Fitting a nanobody to a helical face of SdhE

How does a binder cover a surface that is both oily and polar? On this face of SdhE, an FAD assembly factor from Gammaproteobacteria, leucines and methionines that favor burial lie beside acids and amides that need water or hydrogen-bond partners.

The target sequence: MNSLDPTALRRIKWRCRRGMLELDMMLQSFFEQRFENLDCQQQQMFTRLLDYPDQSLLEWLSGAPIDADKDVRDIVEQLRHFSSAGA

The starting nanobody: EVQLQASGGGFVQPGGSLRLSCAASGATISTKPMGWFRQAPGKEREFVSAILPGGGDLHYYADSVKGRFTISRDNSKNTVYLQMNSLRAEDTATYYCAWLKGFFLTDGNLYWGQGTQVTVSS

Folding the sequences together gives this model.
């Protein structure tokens, strides 16, 4: 079980709010449904992902080639699988 | 089976107001992303507004309607509203209520109710 204190969780939840409808639907759903089940490394990678610009996130989650390191690649792939994009 | 019924349209002068309602049956909408879209004759359907559940309601608006339209939800009535103020001629369209079933706003990810006509004219 990978625990963060409640303040840290609220901060990450807030950072999932990007102001773009599609990103907000995807990031918030993933956070609410999967984040606390991730191990510590995966939680850190998701948090790092939130530091990227909205355009990069949208492109990657829509299926564009991921021009990023392996850790970012892995978490984007998890988000893609979670979203079942195009279903 | 989910059914969405939009209502509240009508004829109004520029600068006027209307409130649209979207009643849902066959499912509870409190956990569902819901939205409003519109289509004018000869134009593509366009996004107007959306409301998401989670940590309070999150509200989204197309740039053309920001500051004039307000989306809201009453979960006790299983209803989504669109308050339209300062209406302009370019707001004339059929307005549709939709459930946003997927994360991208493509045809396969949207479930549409019947539309309601809004006509803004002098």
């Amino acid at each position: 079980m990978n625990s963060l204190d409640p303040t840290a969780l609220r901060r990450i939840k807030w950072r999932c709010r990007r102001g773009m409808l599609e990103l907000d639907m995807m990031l918030q759903s993933f956070f609410e449904q999967r984040f606390e089940n991730l191990d510590c490394q995966q939680q850190q990678m998701f948090t790092r992902l939130l530091d990227y610009p909205d355009q990069s996130l949208l492109e990657w989650l829509s299926g564009a080639p991921i021009d990023a390191d392996k850790d970012v690649r892995d978490i984007v792939e998890q988000l893609r699988h979670f979203s079942s994009a195009g279903a | 089976e989910v059914q969405l019924q939009a209502s509240g349209g009508g004829f109004v002068q520029p600068g006027g107001s209307l409130r649209l309602s979207c009643a849902a049956s066959g499912a509870t909408i409190s956990t569902k992303p819901m939205g409003w879209f519109r289509q004018a004759p000869g134009k593509e359907r366009e996004f107007v507004s959306a409301i998401l559940p989670g940590g309070g309601d999150l509200h989204y608006y197309a740039d053309s309607v920001k500051g004039r339209f307000t989306i809201s939800r009453d979960n006790s009535k299983n209803t989504v509203y669109l308050q339209m103020n300062s209406l302009r001629a370019e707001d004339t369209a059929t307005y549709y209520c939709a459930w946003l079933k997927g994360f991208f706003l493509t045809d396969g990810n949207l479930y549409w109710g019947q539309g309601t006509q809004v006509t803004v004219s002098s």

Everything said here about structures and binding comes from computational prediction, not measurement. Residues are numbered sequentially along each chain, without antibody numbering. All substitutions are in the binder, and each mutant is compared with the parent sequence, the best design so far.

Does Pro33Lys/Leu58Met/Phe103Gln do anything to predicted binding? Yes, it weakens it. In the parent, Pro33 in CDR1 rests on target Met25, Leu58 in CDR2 grazes target Arg17 and Gln28, and Phe103 in CDR3 covers target Met25, Met26, Ser29, Phe82 and Ser83. The mutant has no reliable placement, perhaps because polar groups replace two rings on an oily patch.

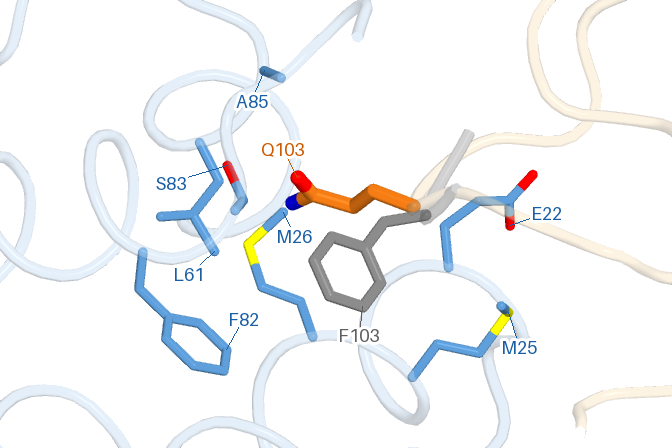
Phe103Gln overlaid on the parent's pose near target Met25, Met26 and Phe82, with the old side chain gray, the new orange and target residues blue. The close-ups each come from a single predicted structure, whose polar contacts are dashed; the discussion ignores those that don't recur across predictions.

Does Asn109Lys make the binder less effective in the prediction? No, about equally effective. Neither side chain holds a steady target contact from this CDR3 position. Small gains appear elsewhere, including backbone hydrogen bonds to target Gln33 and Ser83, but the parent is kept.

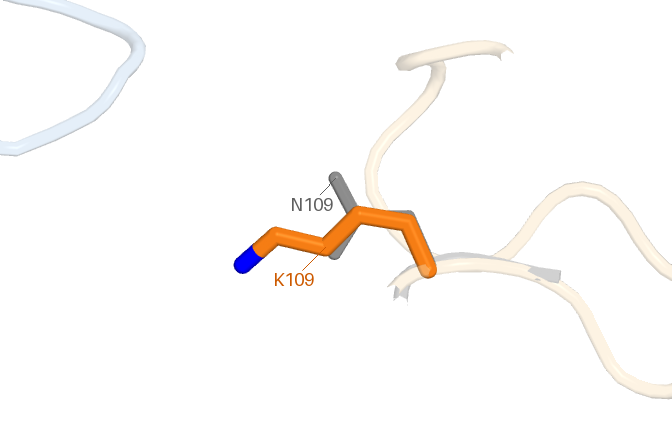
Asn109Lys, with the old binder overlaid on the new pose and no target residue close enough to draw.

How does Phe103Gln/Leu105Ile/Asn109Arg compare with the parent in predicted affinity? It falls far short, with no dependable pose. The Phe103 ring is gone again, and Leu105, which lay against target Leu21, now branches closer to the backbone. Either could disturb CDR3 packing, though neither is isolated.

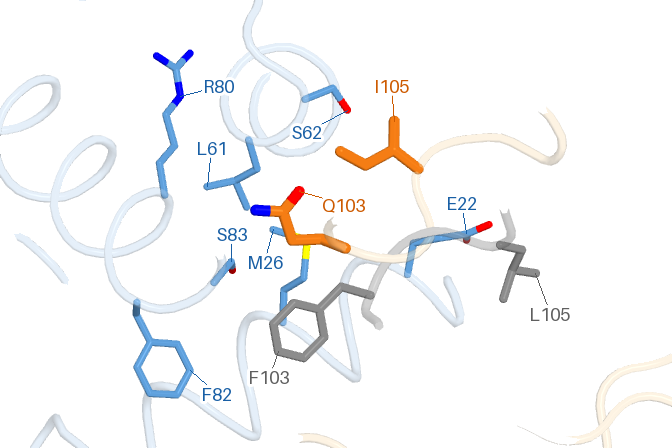
Phe103Gln and Leu105Ile, with target Glu22, Met26, Leu61 and Phe82.

Is predicted binding better or worse with Phe103Ser/Asn109His? Worse, and the binder's placement is uncertain. Since position 109 had no steady contact, the likelier cause is that small, polar serine cannot cover target Met25, Met26 and Phe82 as the ring did.

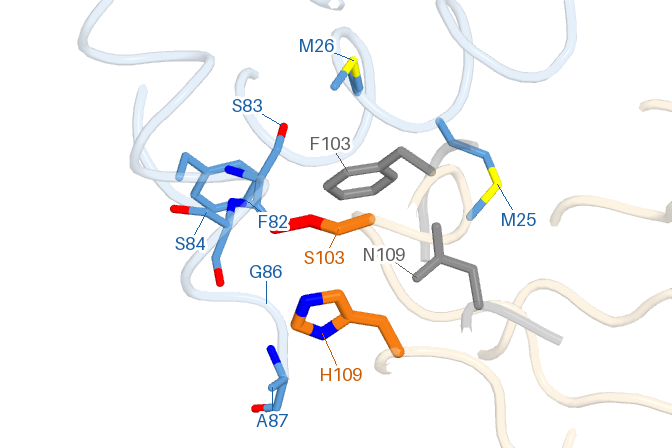
Phe103Ser and Asn109His, with target Met25, Met26 and Phe82.

Is Pro33Asp/Leu105Ala a predicted improvement or a regression? A large regression, without a convincing pose. Aspartate puts a charge where proline met target Met25, and alanine shortens the side chain that reached target Leu21. Both plausibly cost nonpolar contact.

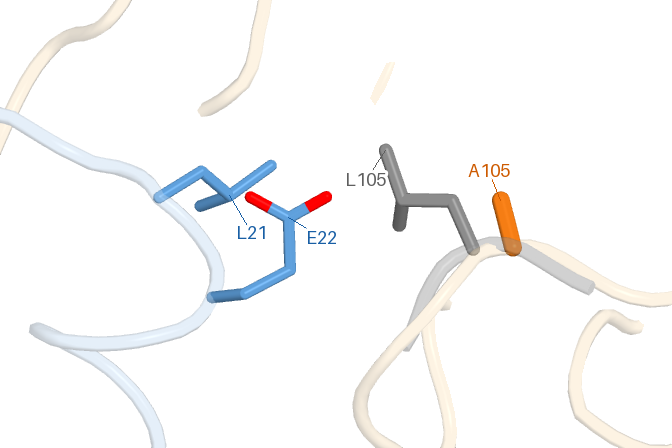
Leu105Ala overlaid on the parent's pose, beside target Leu21 and Glu22.

Does Gly102His/Phe103Val have any effect on modelled binding? Yes, it weakens it, leaving no trustworthy pose. Gly102 only brushed target Met25, and histidine may crowd or stiffen the loop there. Valine keeps position 103 hydrophobic but probably lacks phenylalanine's reach.

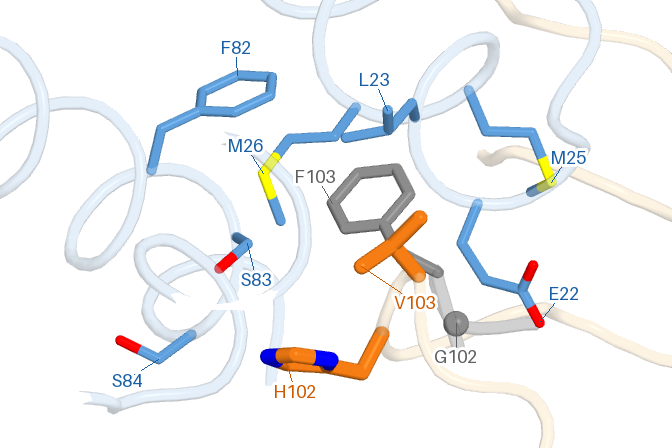
Gly102His and Phe103Val, with target Met25, Met26 and Phe82.

Is the binder expected to be less effective with Leu58Gln/Leu100Ile? No, more effective. Where leucine hardly reached, Gln58 lies against target Arg17 and hydrogen-bonds to target Gln28, a natural pairing of amides. Ile100 in CDR3 keeps the contact with target Met25. Elsewhere, binder Tyr60 gains target Met20, and the Leu105 backbone bonds to target Glu22. The substitutions share the credit, and both are carried forward.

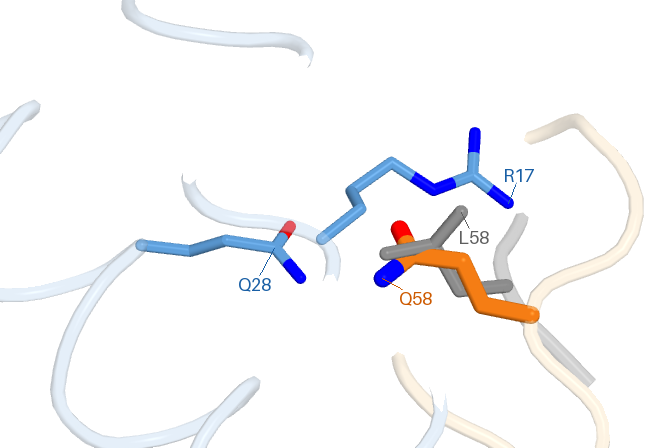
Leu58Gln, with target Arg17 and Gln28.

How does the computed affinity of Pro33Trp/Lys101Ile/Phe104Leu compare with the parent's? It outperforms it and becomes the new parent. Proline touched only target Met25, whereas Trp33 spreads over Met25, Met26, Ser29, Phe82 and Ser84. In CDR3, Ile101 skims target Ser83 and Ser84, where lysine had no steady contact. Leu104 largely gives up phenylalanine's packing on target Glu22, Met26, Leu61 and Ser62.

The pose shifts too. Binder Ala50 and Leu52 leave target Leu21, and Gln58 leaves target Arg17, while Tyr60 gains packing on target Met25 and a hydrogen bond to Gln28. The broad indole suits the methionine patch and may drive the gain, but it is not tested alone.

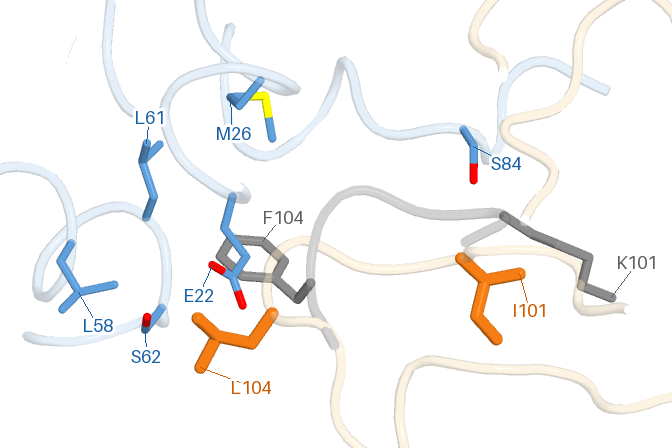
Phe104Leu and Lys101Ile, with target Glu22, Met26, Leu61 and Ser84.

Does Gln58Leu leave modelled binding better or worse? Better, and it is kept. In the shifted pose, glutamine merely grazes target Glu32, while leucine packs along Gln28, Ser29 and Glu32, presumably against their carbon portions. The starting residue returns because this position now faces a different surface.

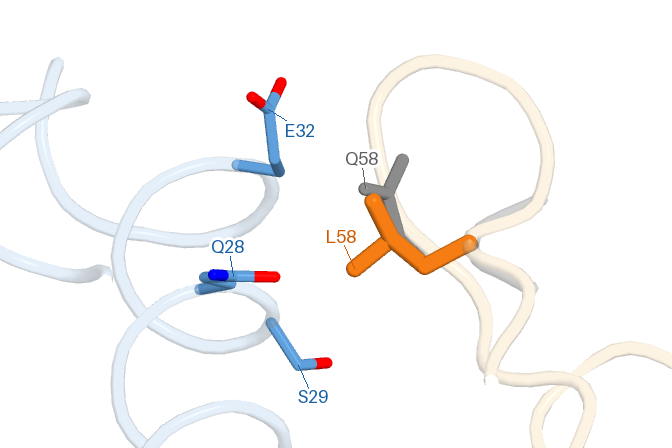
Gln58Leu, with target Gln28, Ser29 and Glu32.

In predicted binding, is Thr31Tyr an advance or a setback? A large setback. Thr31 in CDR1 had no steady contact, and Tyr31 adds a backbone hydrogen bond to target Gln33. Despite other small gains, binder Trp33 loses target Met26 and Phe82, and Leu52 loses target Met25. The new polar contacts apparently cannot repay the lost hydrophobic packing.

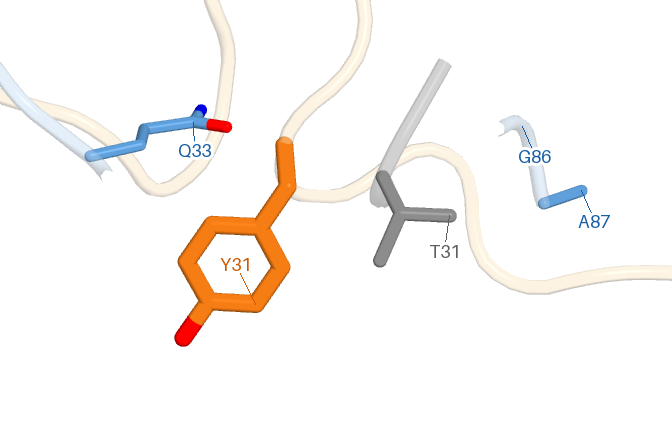
Thr31Tyr, with target Gln33, Gly86 and Ala87.

Does Thr31Leu/Ile100Trp/Leu104Gln change computed binding at all? Yes, it greatly weakens it. Leu31 just reaches target Gly86, Trp100 presses on target Met25 where isoleucine only brushed it, and Gln104 loosens leucine's packing on target Glu22. Crowding at 100 or polarity at 104 may be responsible, but the contacts do not settle it.

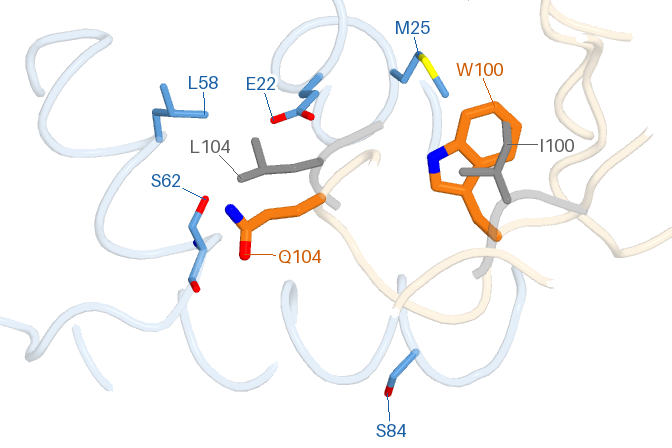
Leu104Gln and Ile100Trp, with target Glu22, Met25 and Ser62.

Does Leu58Phe render the binder less effective in the model? Yes, much less. Phenylalanine meets the same target residues as leucine, Gln28, Ser29 and Glu32, so the contacts do not explain the drop. A rigid ring may simply fit this helix surface less well.

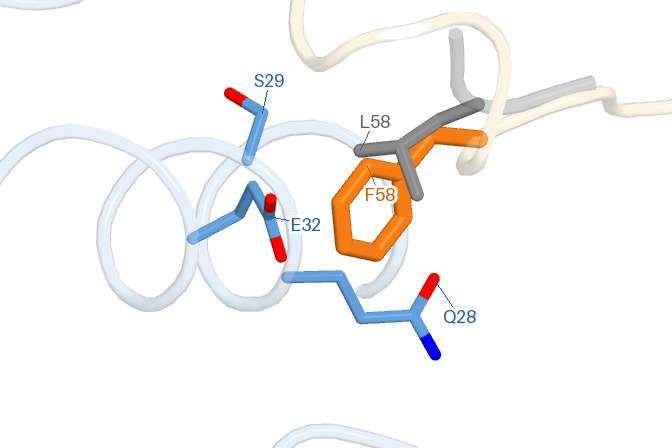
Leu58Phe, with target Gln28, Ser29 and Glu32.

Where does Trp33Pro/Ile101Val/Leu104Phe stand against the parent in expected affinity? Far below it. Proline scarcely touches target Met25 and gives up tryptophan's hold on Met26, Ser29 and Phe82. Val101 loses a faint contact with target Ser84, while Phe104 adds target Met26. The pose moves, returning binder Ala50 and Leu52 to target Leu21 and pulling binder Leu58 off its helix contacts. This suggests that Trp33 and Leu58 work within the same pose.

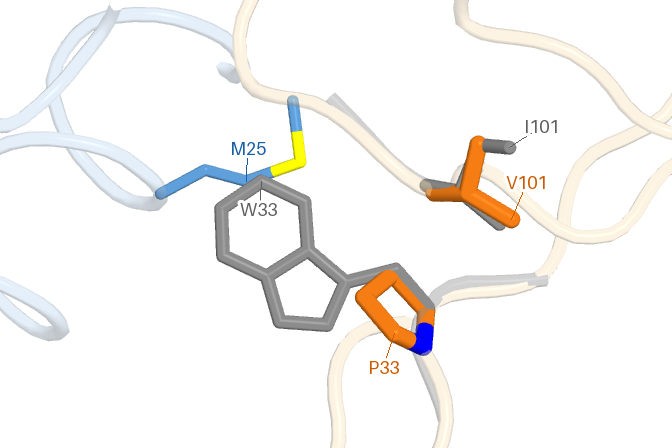
Trp33Pro and Ile101Val, with target Met25 and the old binder overlaid on the new pose.

Is binding predicted to be better or worse after Gly55Ser? Neither, it looks about equal. Both residues sit in CDR2 at the fringe of target Glu32, so the small hydroxyl seems tolerated without adding anything. The parent keeps glycine.

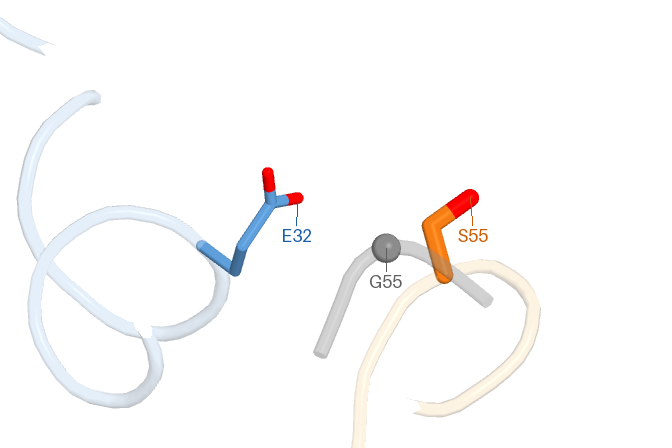
Gly55Ser, beside target Glu32.

Is Leu58Ile/Leu104Phe a modelled improvement or a regression? A large regression. Ile58 keeps target Glu32 but loses Gln28 and Ser29, possibly because it branches too early to lie along the helix. Phe104 trades target Glu22 for Ser62. Binder Tyr60 gains a hydrogen bond to the target's Asp24 backbone, but either substitution could outweigh that.

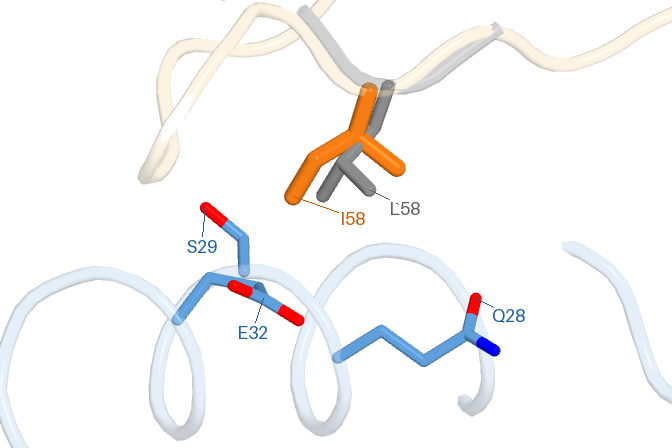
Leu58Ile, with target Gln28, Ser29 and Glu32.

Does Leu58Arg do anything to predicted binding? Yes, it weakens it. Arginine packs only on target Gln28, losing Ser29 and Glu32, and no salt bridge to that glutamate appears. Shape seems to matter more here than opposite charge.

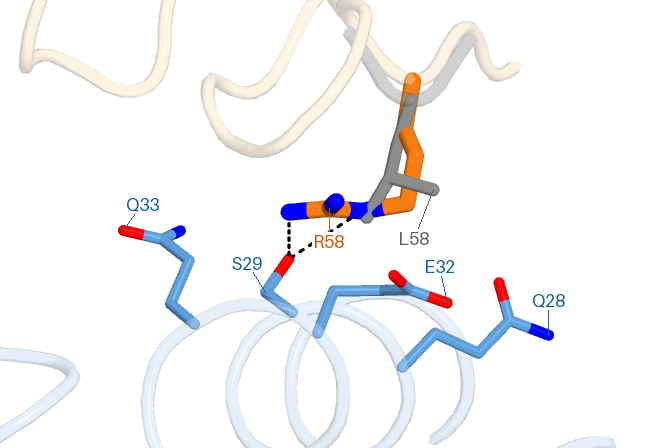
Leu58Arg, with target Gln28, Ser29, Glu32 and Gln33.

Does Gly54Gln/Gly55Arg/Ile100His make the binder less effective, as computed? Yes, far less, and no reliable pose emerges. The two CDR2 glycines lay lightly against target Glu32, with Gly54 also near Gln33, so long side chains may crowd the helix or strain the loop. Histidine also brings polarity to a position beside target Met25.

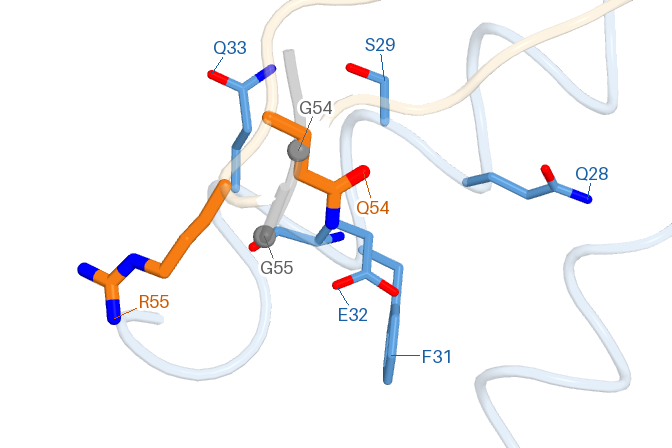
Gly54Gln and Gly55Arg overlaid on the parent's pose, near target Ser29, Glu32 and Gln33.

Does Gly54Glu leave predicted binding better or worse? Worse. Glutamate keeps a slight contact with target Gln33 but loses the one with Glu32. Repulsion between the acids, or loss of glycine's backbone freedom, could account for it.

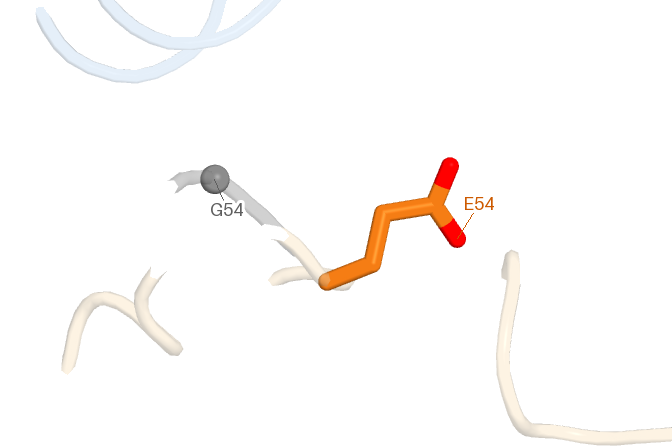
Gly54Glu, with the old binder overlaid on the new pose and no target residue close enough to draw.

The best design overall is Pro33Trp/Leu100Ile/Lys101Ile/Phe104Leu, with position 58 back at leucine. It is predicted to bind far better than the start, although its modelled interface is only moderately certain.

Its sequence: EVQLQASGGGFVQPGGSLRLSCAASGATISTKWMGWFRQAPGKEREFVSAILPGGGDLHYYADSVKGRFTISRDNSKNTVYLQMNSLRAEDTATYYCAWIIGFLLTDGNLYWGQGTQVTVSS

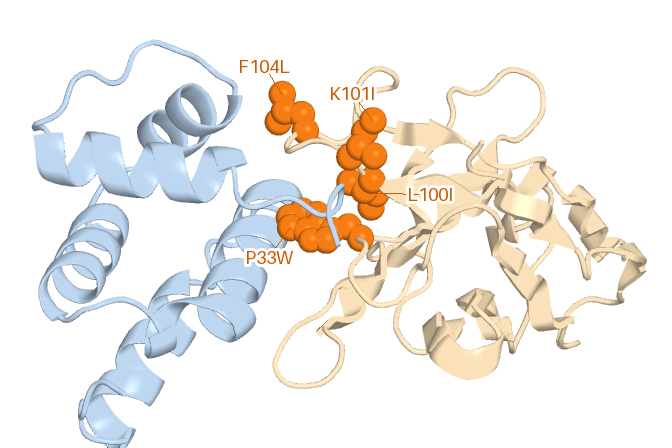
The final complex, with the target pale blue, the binder pale orange and side chains that differ from the start as orange spheres.

What does this target want from a binder? The predictions favor broad nonpolar cover. Binder Trp33 supplies a large ring over target Met25, Met26, Ser29 and Phe82. Phe103 supplies another, now on target Glu22, Leu23, Met26, Leu58 and Leu61, much of the surface Phe104 first held. Binder leucines complete the cover, with Leu52 on target Met25, Leu104 on Glu22, and Leu105 on Glu22 and, alongside framework Phe47, on Leu21.

At the polar edge, the predictions favor leucine at binder position 58 over glutamine, arginine or phenylalanine. Framework Tyr60 packs on target Leu21, Asp24 and Met25 and hydrogen-bonds to Gln28, while the Pro53 backbone bonds to target Ser29 and Gln33.

They disfavor tyrosine at binder position 31 and glutamate in place of Gly54. On less direct evidence, from combined substitutions, they also disfavor charge at 33, small or polar residues at 103, and rings at 100 or, in this pose, 104.